# Interface mutations in a minibinder designed against MraZ

The starting design was a helical, 64-residue minibinder modelled against the transcriptional regulator MraZ from Veillonella. All structures and outcomes described here were computed from predicted interfaces, and none was measured.

Target sequence: MMFMGEYSHTIDTKGRLIIPAKLREQLGDSCIMTKSLDNCLAIYTYEVFEAKATQLAAQSNGKASVRGLKRSIFANANELEFDKQGRILVPATLRNYAFLKKEAVVIGAGDHVEIWSREHWDAYSADMDANMEALTENMEGLIF

Starting design: SFYDKLAGLSEKGRKLIKKIYLEAAKTKNVVEAFEKYADEYDKLSKKDQDAIKDLAAGMFPVFN

Structure prediction before any mutation:
Amino acid sequence: MMFMGEYSHTIDTKGRLIIPAKLREQLGDSCIMTKSLDNCLAIYTYEVFEAKATQLAAQSNGKASVRGLKRSIFANANELEFDKQGRILVPATLRNYAFLKKEAVVIGAGDHVEIWSREHWDAYSADMDANMEALTENMEGLIF
Amino acid sequence: SFYDKLAGLSEKGRKLIKKIYLEAAKTKNVVEAFEKYADEYDKLSKKDQDAIKDLAAGMFPVFN
């Protein structure tokens, strides 16, 4: 199963976001939403996340620090269901983490779906473009 | 946020999270990577411990 594509959608005043039908079909009836490392959100199928969680539960450890980590992992996970219009409710804590206000970008990222704020996604792309433009201008300045 | 937690770590804390990250990326097992360095983790300040635990928890869905 491979998630692909880039889609622009808005978050409504209640925090609901449309997930594109193609991605929603691949995710199934429900999904697991978590924080991701780039201040974006990740959505996994229930089956994929359950497999990860089963691997985690099989590890036995008496250390308090490891038990604390395991608790934090499950506390980050949110099971969500699609409504009849194909929307999910993004919890306020996750919206704050990902800086989601109104405009969002939904992307397929291989084995999961990601949700970015429009601003952060555009800044990421613009930063790459600005670096290339600056390099080009420096070369033209030398030719002068 | 994630970047705020990184910026707030001590030098020892930043070195430790980097080791955990690299080990987790290699093994695809965040809890095992964290456990490998748990003794070093236990010696850190509470502030560093809390930040590293949160960062490591965020690595789980990515690497596992």
């Amino acid at each position: 199963m491979m998630f692909m594509g880039e889609y622009s959608h808005t978050i409504d005043t209640k925090g609901r976001l449309i997930i594109p039908a193609k991605l929603r079909e691949q995710l199934g009836d429900s999904c697991i939403m978590t924080k991701s490392l780039d201040n974006c959100l990740a959505i996994y199928t229930y089956e994929v996340f359950e497999a990860k969680a089963t691997q985690l539960a099989a590890q036995s450890n008496g250390k308090a620090s490891v038990r604390g980590l395991k608790r934090s992992i499950f506390a980050n996970a949110n099971e969500l269901e699609f409504d009849k219009q194909g929307r999910i409710l993004v919890p306020a804590t996750l919206r704050n983490y990902a800086f989601l206000k109104k405009e969002a970008v939904v992307i397929g990222a291989g084995d999961h779906v990601e949700i970015w704020s429009r601003e952060h996604w555009d800044a990421y792309s613009a930063d790459m473009d600005a670096n290339m433009e600056a390099l080009t201008e420096n070369m033209e300045g030398l030719i002068f | 946020s994630f970047y705020d937690k990184l910026a707030g770590l001590s030098e020892k804390g930043r070195k430790l999270i980097k080791k955990i990250y690299l080990e987790a990326a290699k093994t695809k097992n965040v809890v095992e990577a964290f456990e490998k360095y748990a003794d070093e983790y236990d010696k850190l300040s509470k502030k560093d411990q809390d930040a590293i635990k949160d960062l490591a928890a965020g690595m789980f869905p990515v690497f596992n």

The binder sat on MraZ mainly through helices 3 and 4. On helix 3, Val31 and Phe34 covered a target surface including Leu56, Val66 and Leu69, while Asp39 formed a salt bridge with target Lys63. On helix 4, Phe60 lay among target Phe49, Lys52, Leu56 and Ile73, and the Pro61 backbone hydrogen-bonded to target Tyr44 and Lys52.

Each variant carried a mutation in the binder and was compared with the template, the best design up to that point.

## Glu35→His

Glu35→His was predicted to be very harmful. The glutamate, on helix 3, had rested against target Val66, whereas the variant could not be placed reliably on MraZ. Loss of negative charge near target Lys63 may have contributed.

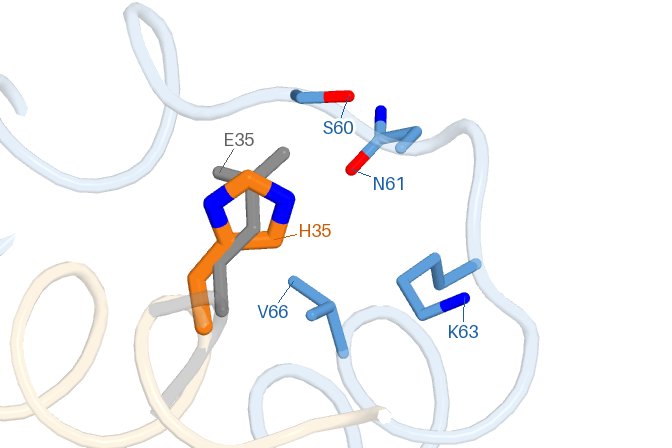
Glu35→His is shown with the old side chain in gray, the new one in orange, and target Ser60, Asn61, Lys63 and Val66 in blue. Only one of the repeated predictions is pictured each time, with dashes for its possible hydrogen bonds; the text follows the consensus of the predictions, so the two can differ.

## Lys53→Arg

Predicted binding was improved by Lys53→Arg, and this variant became the template. On helix 4, arginine kept the lysine's contacts with target Gly68 and Leu69 and added a hydrogen bond to Ser72, probably through the longer reach of its guanidinium group. Binder Leu6 also gained contact with target Leu142.

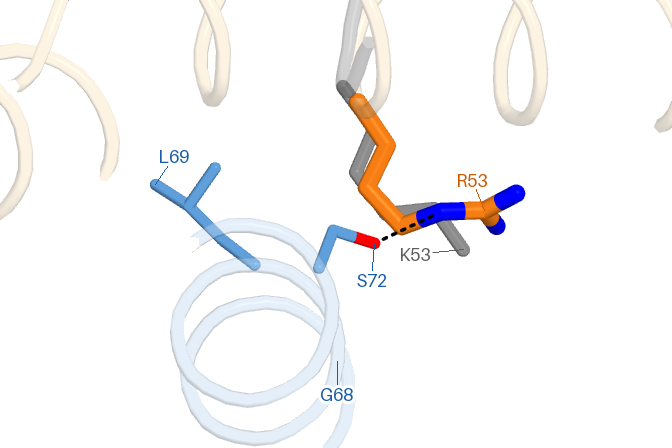
Lys53→Arg is shown beside target Gly68, Leu69 and Ser72.

## Phe34→Tyr

The Phe34→Tyr variant ranked far lower. Phenylalanine on helix 3 had lain against target Ser65, Val66 and Leu69, but tyrosine gave no dependable model of the complex. This largely nonpolar patch may not compensate for burying a hydroxyl group.

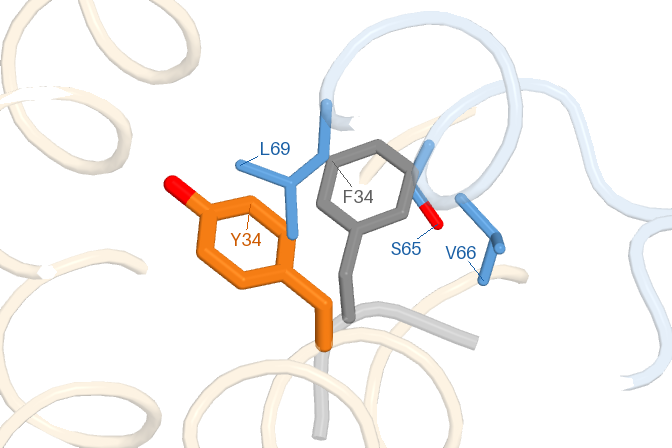
Phe34→Tyr is drawn with target Ser65, Val66 and Leu69.

## Met59→Val

Met59→Val was predicted to be severely damaging. Valine sat against target Leu37, which methionine had only grazed, but the binder's Pro61 backbone lost its hydrogen bond to target Tyr44. A β-branched residue, less suited to a helix, may have distorted the end of helix 4.

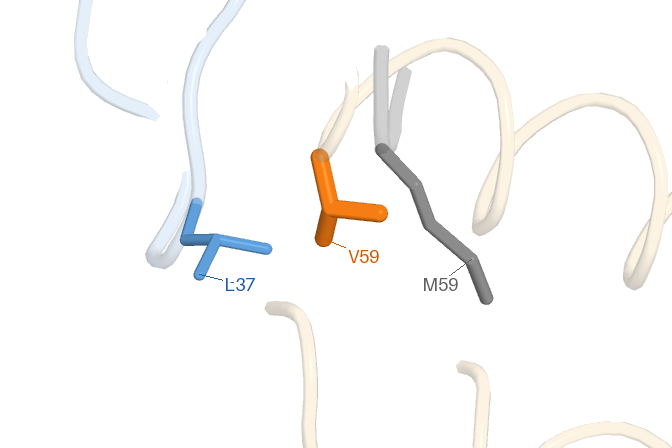
Met59→Val appears next to target Leu37.

## Gly58→Ser

Gly58→Ser was predicted to be helpful and joined Arg53 in the template. Glycine had made only glancing contact with target Lys35, Leu37 and Asn76, and serine also brushed Ser36 and Tyr97. Such light contacts do not readily explain the gain, although replacing a flexible glycine may have steadied helix 4.

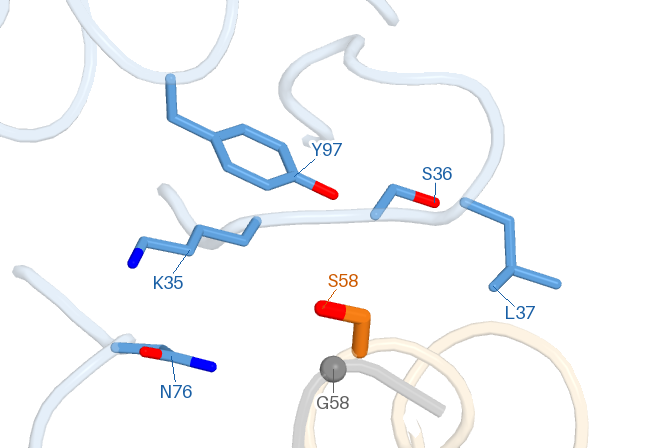
Gly58→Ser is shown among target Lys35, Ser36, Leu37, Asn76 and Tyr97.

## Pro61→Ala

With Pro61→Ala, predicted binding was reduced. Alanine preserved the backbone hydrogen bonds to target Tyr44 and Lys52 but no longer reached Thr34. The proline ring probably supplied useful packing and rigidity near the end of helix 4.

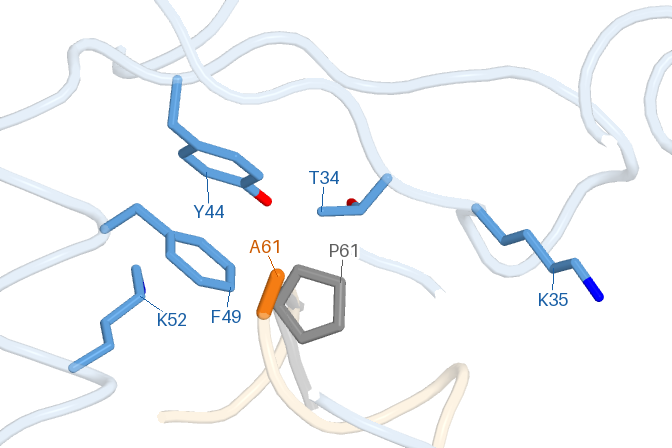
Pro61→Ala is drawn with target residues including Thr34, Tyr44 and Lys52.

## Val31→Trp

Val31→Trp was predicted to diminish binding sharply. Valine had contacted target Leu56, Gln59 and Lys70, while tryptophan spread more widely and hydrogen-bonded to the target's Lys52 backbone. However, binder Asn29 and Arg53 lost their hydrogen bonds to target Gln59 and Ser72, respectively, and binder Ala56 left target Leu69. The bulky indole probably displaced neighbouring parts of the interface.

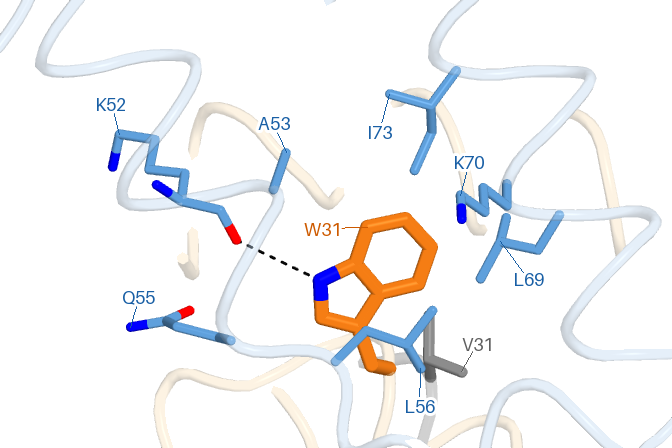
Val31→Trp is shown with target Lys52, Ala53, Gln55, Leu56, Leu69, Lys70 and Ile73.

## Ala57→Tyr

Ala57→Tyr ranked far below the template. Alanine on helix 4 had fitted against target Ser72 and Ile73, and tyrosine extended to Lys35 and Asn76 as well. Binder Asn29 and Arg53 lost their hydrogen bonds and Phe34 parted from target Val66, suggesting too little room for a large ring.

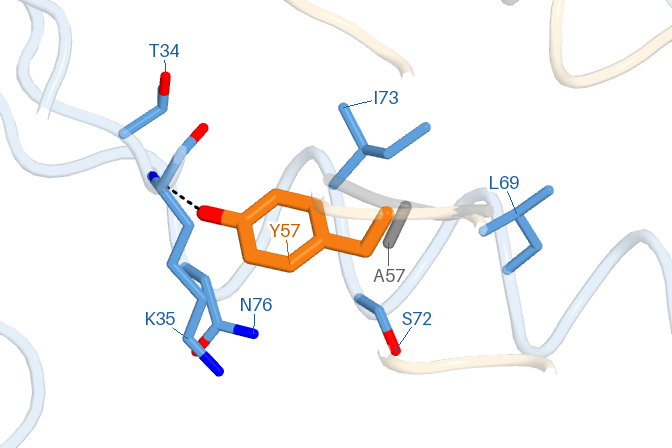
Ala57→Tyr appears with target residues including Lys35, Ser72, Ile73 and Asn76.

## Lys18→Leu

Predicted binding was greatly reduced by Lys18→Leu. The lysine, on helix 2, had touched target Phe144, whereas leucine made no persistent contact. Some contacts formed near the binder's C terminus, but its Ala56, Phe60 and Pro61 separated from target Leu69, Leu56 and Thr34, respectively. The damage may thus have come indirectly, through a shift of helix 4.

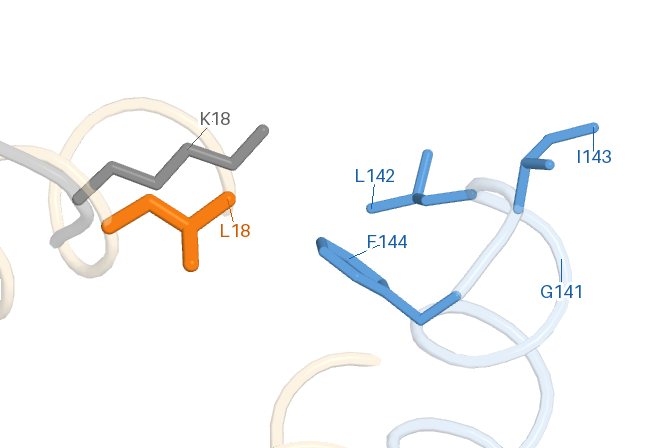
Lys18→Leu is shown with target Gly141, Leu142, Ile143 and Phe144.

## Arg53→Thr

Arg53→Thr was predicted to be harmful. Threonine retained contact with target Leu69 but lost Gly68 and the hydrogen bond to Ser72, presumably because it was too short. A new hydrogen bond from binder Tyr3 to target Asp38 did not make up the difference.

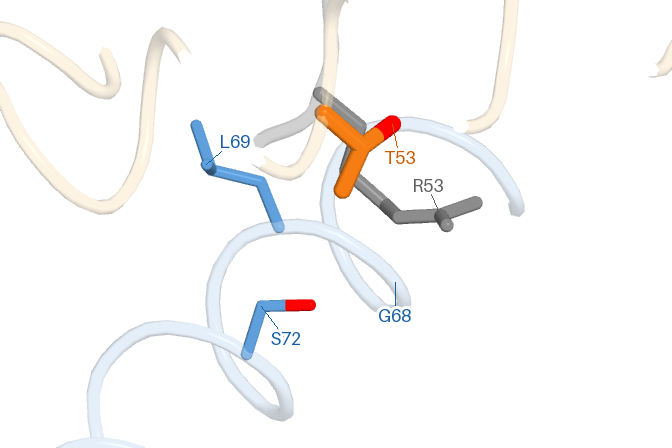
Arg53→Thr is drawn beside target Gly68, Leu69 and Ser72.

## Val31→Asp

The Val31→Asp variant ranked much lower. Its position on MraZ was too uncertain for contacts to be assigned. Placing a carboxylate where valine had met target Leu56 probably carried a large desolvation cost, despite the nearby target Lys70.

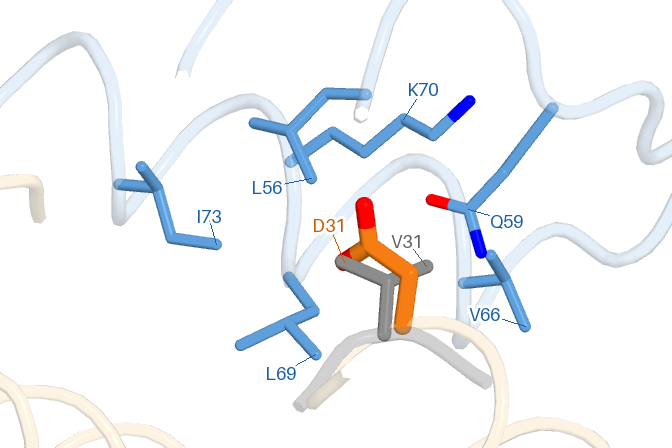
The Val31→Asp variant is laid onto the template's pose, with target Leu56, Gln59, Val66, Leu69, Lys70 and Ile73.

## Val31→Leu

Val31→Leu was predicted to be tolerated, but offered no clear gain, so the template kept valine. Leucine still met target Leu56 and Gln59 and exchanged Lys70 for Val66 and Leu69. Together with the tryptophan and aspartate variants, this suggested a preference for a moderately sized aliphatic side chain.

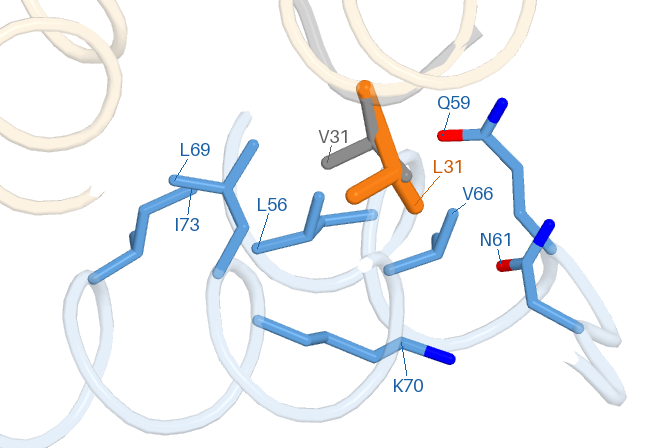
Val31→Leu is shown among target residues including Leu56, Gln59, Val66, Leu69 and Lys70.

## Pro61→Glu

Pro61→Glu was predicted to be highly damaging. Glutamate kept the proline's contacts and added hydrogen bonds to target Ser36 and Tyr44, while binder Asn29 lost its bond to target Gln59. These contacts alone do not account for so large a drop. Partial burial of a charge and loss of the rigid ring are possible causes.

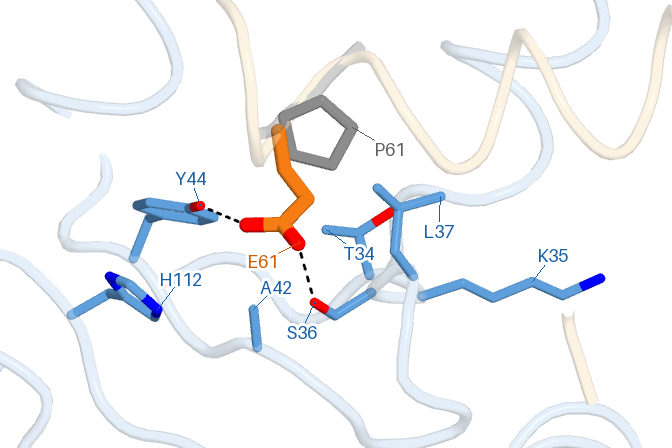
Pro61→Glu appears with target residues including Thr34, Ser36 and Tyr44.

## Arg53→Phe

Arg53→Phe greatly reduced predicted binding. The ring covered target Gly68, Leu69 and Ser72 as arginine had, but could not hydrogen-bond to the serine, and binder Ala57 lost contact with target Ser72 and Ile73. These losses apparently outweighed a new salt bridge from binder Asp42 to target Lys63 and contact between binder Met59 and target Leu37.

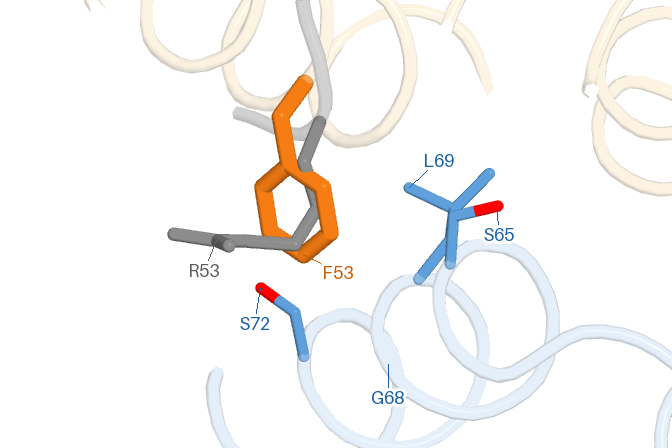
Arg53→Phe is drawn with target Ser65, Gly68, Leu69 and Ser72.

## Lys5→Gln

Lys5→Gln was predicted to boost binding and was carried forward with Arg53 and Ser58. The lysine, on helix 1, had made no lasting contact, whereas glutamine lay against target Asn39 and hydrogen-bonded to Tyr97. A neutral amide seemed well matched to these polar groups. Binder Met59 also settled against target Leu37, although binder Asn29 lost its bond to target Gln59.

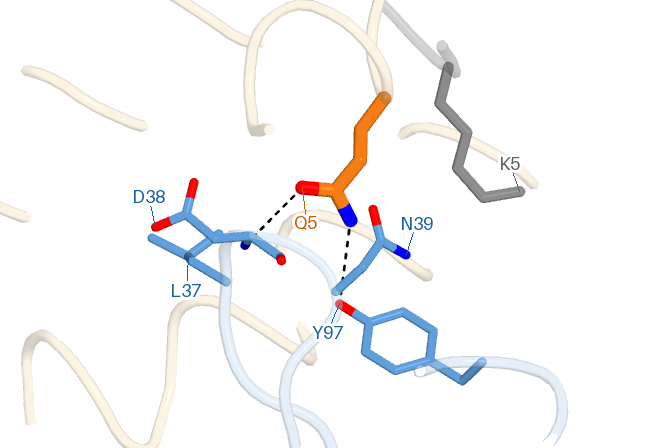
Lys5→Gln is shown beside target Leu37, Asp38, Asn39 and Tyr97.

## Pro61→Phe

Pro61→Phe ranked lower than the updated template. Phenylalanine added packing against target Phe49, Lys52 and Ile73 but lost the backbone hydrogen bond to Lys52. Binder Phe60 left target Phe49, and binder Val31 left target Leu56 and Lys70, suggesting that the new ring competed with Phe60 for space.

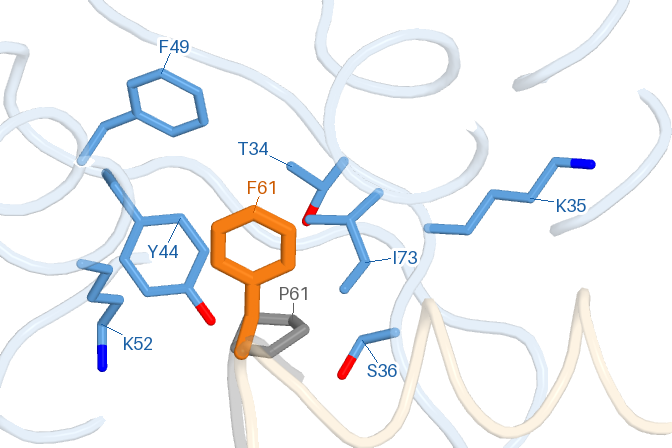
Pro61→Phe appears among target residues including Thr34, Tyr44, Phe49, Lys52 and Ile73.

## Phe60→Leu

Phe60→Leu was predicted to diminish binding. Leucine retained contact with target Leu56 but not Phe49, Lys52 or Ile73, and binder Pro61 lost its backbone hydrogen bonds. New contacts around target Ser36 and Leu37 did not compensate. The aromatic ring probably both filled this pocket and positioned the adjacent backbone.

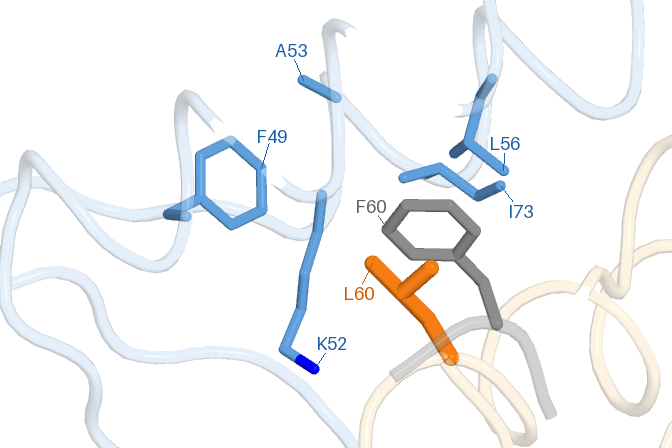
Phe60→Leu is shown with target Phe49, Lys52, Ala53, Leu56 and Ile73.

## Lys5→Gln + Lys53→Arg + Gly58→Ser

The best design overall combined Lys5→Gln + Lys53→Arg + Gly58→Ser. It ranked far higher than the starting design, and its interface was predicted with confidence. In this model, binder Ser58 rested against target Ser36 and formed a backbone-to-backbone hydrogen bond with target Leu37.

Final design: SFYDQLAGLSEKGRKLIKKIYLEAAKTKNVVEAFEKYADEYDKLSKKDQDAIRDLAASMFPVFN

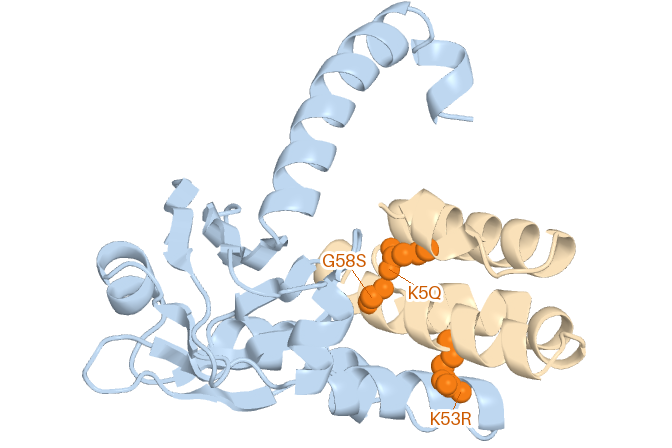
The final complex is shown with MraZ in pale blue, the binder in pale orange, and side chains that differ from the start as orange spheres.

The predictions favored a nonpolar binder face: valine or leucine at position 31 against target Leu56, phenylalanine at 34 against target Val66 and Leu69, and phenylalanine at 60 among target Phe49, Leu56 and Ile73. Beside these, they favored a small alanine at 57 and proline at 61, with its backbone bonded to target Tyr44 and Lys52. The predicted gains came from polar residues: arginine at 53 reaching target Ser72, glutamine at 5 reaching target Tyr97, and serine at 58. Binder Lys18, Glu35 and Met59 were each strongly preferred to the single alternative tried.

The predictions argued against bulky rings at binder positions 31, 53, 57 and 61, acidic residues at 31 and 61, a ring hydroxyl at 34, and smaller side chains at 53, 60 and 61. Added contacts often failed to improve predicted binding when they disturbed the packing and hydrogen bonds of helix 4.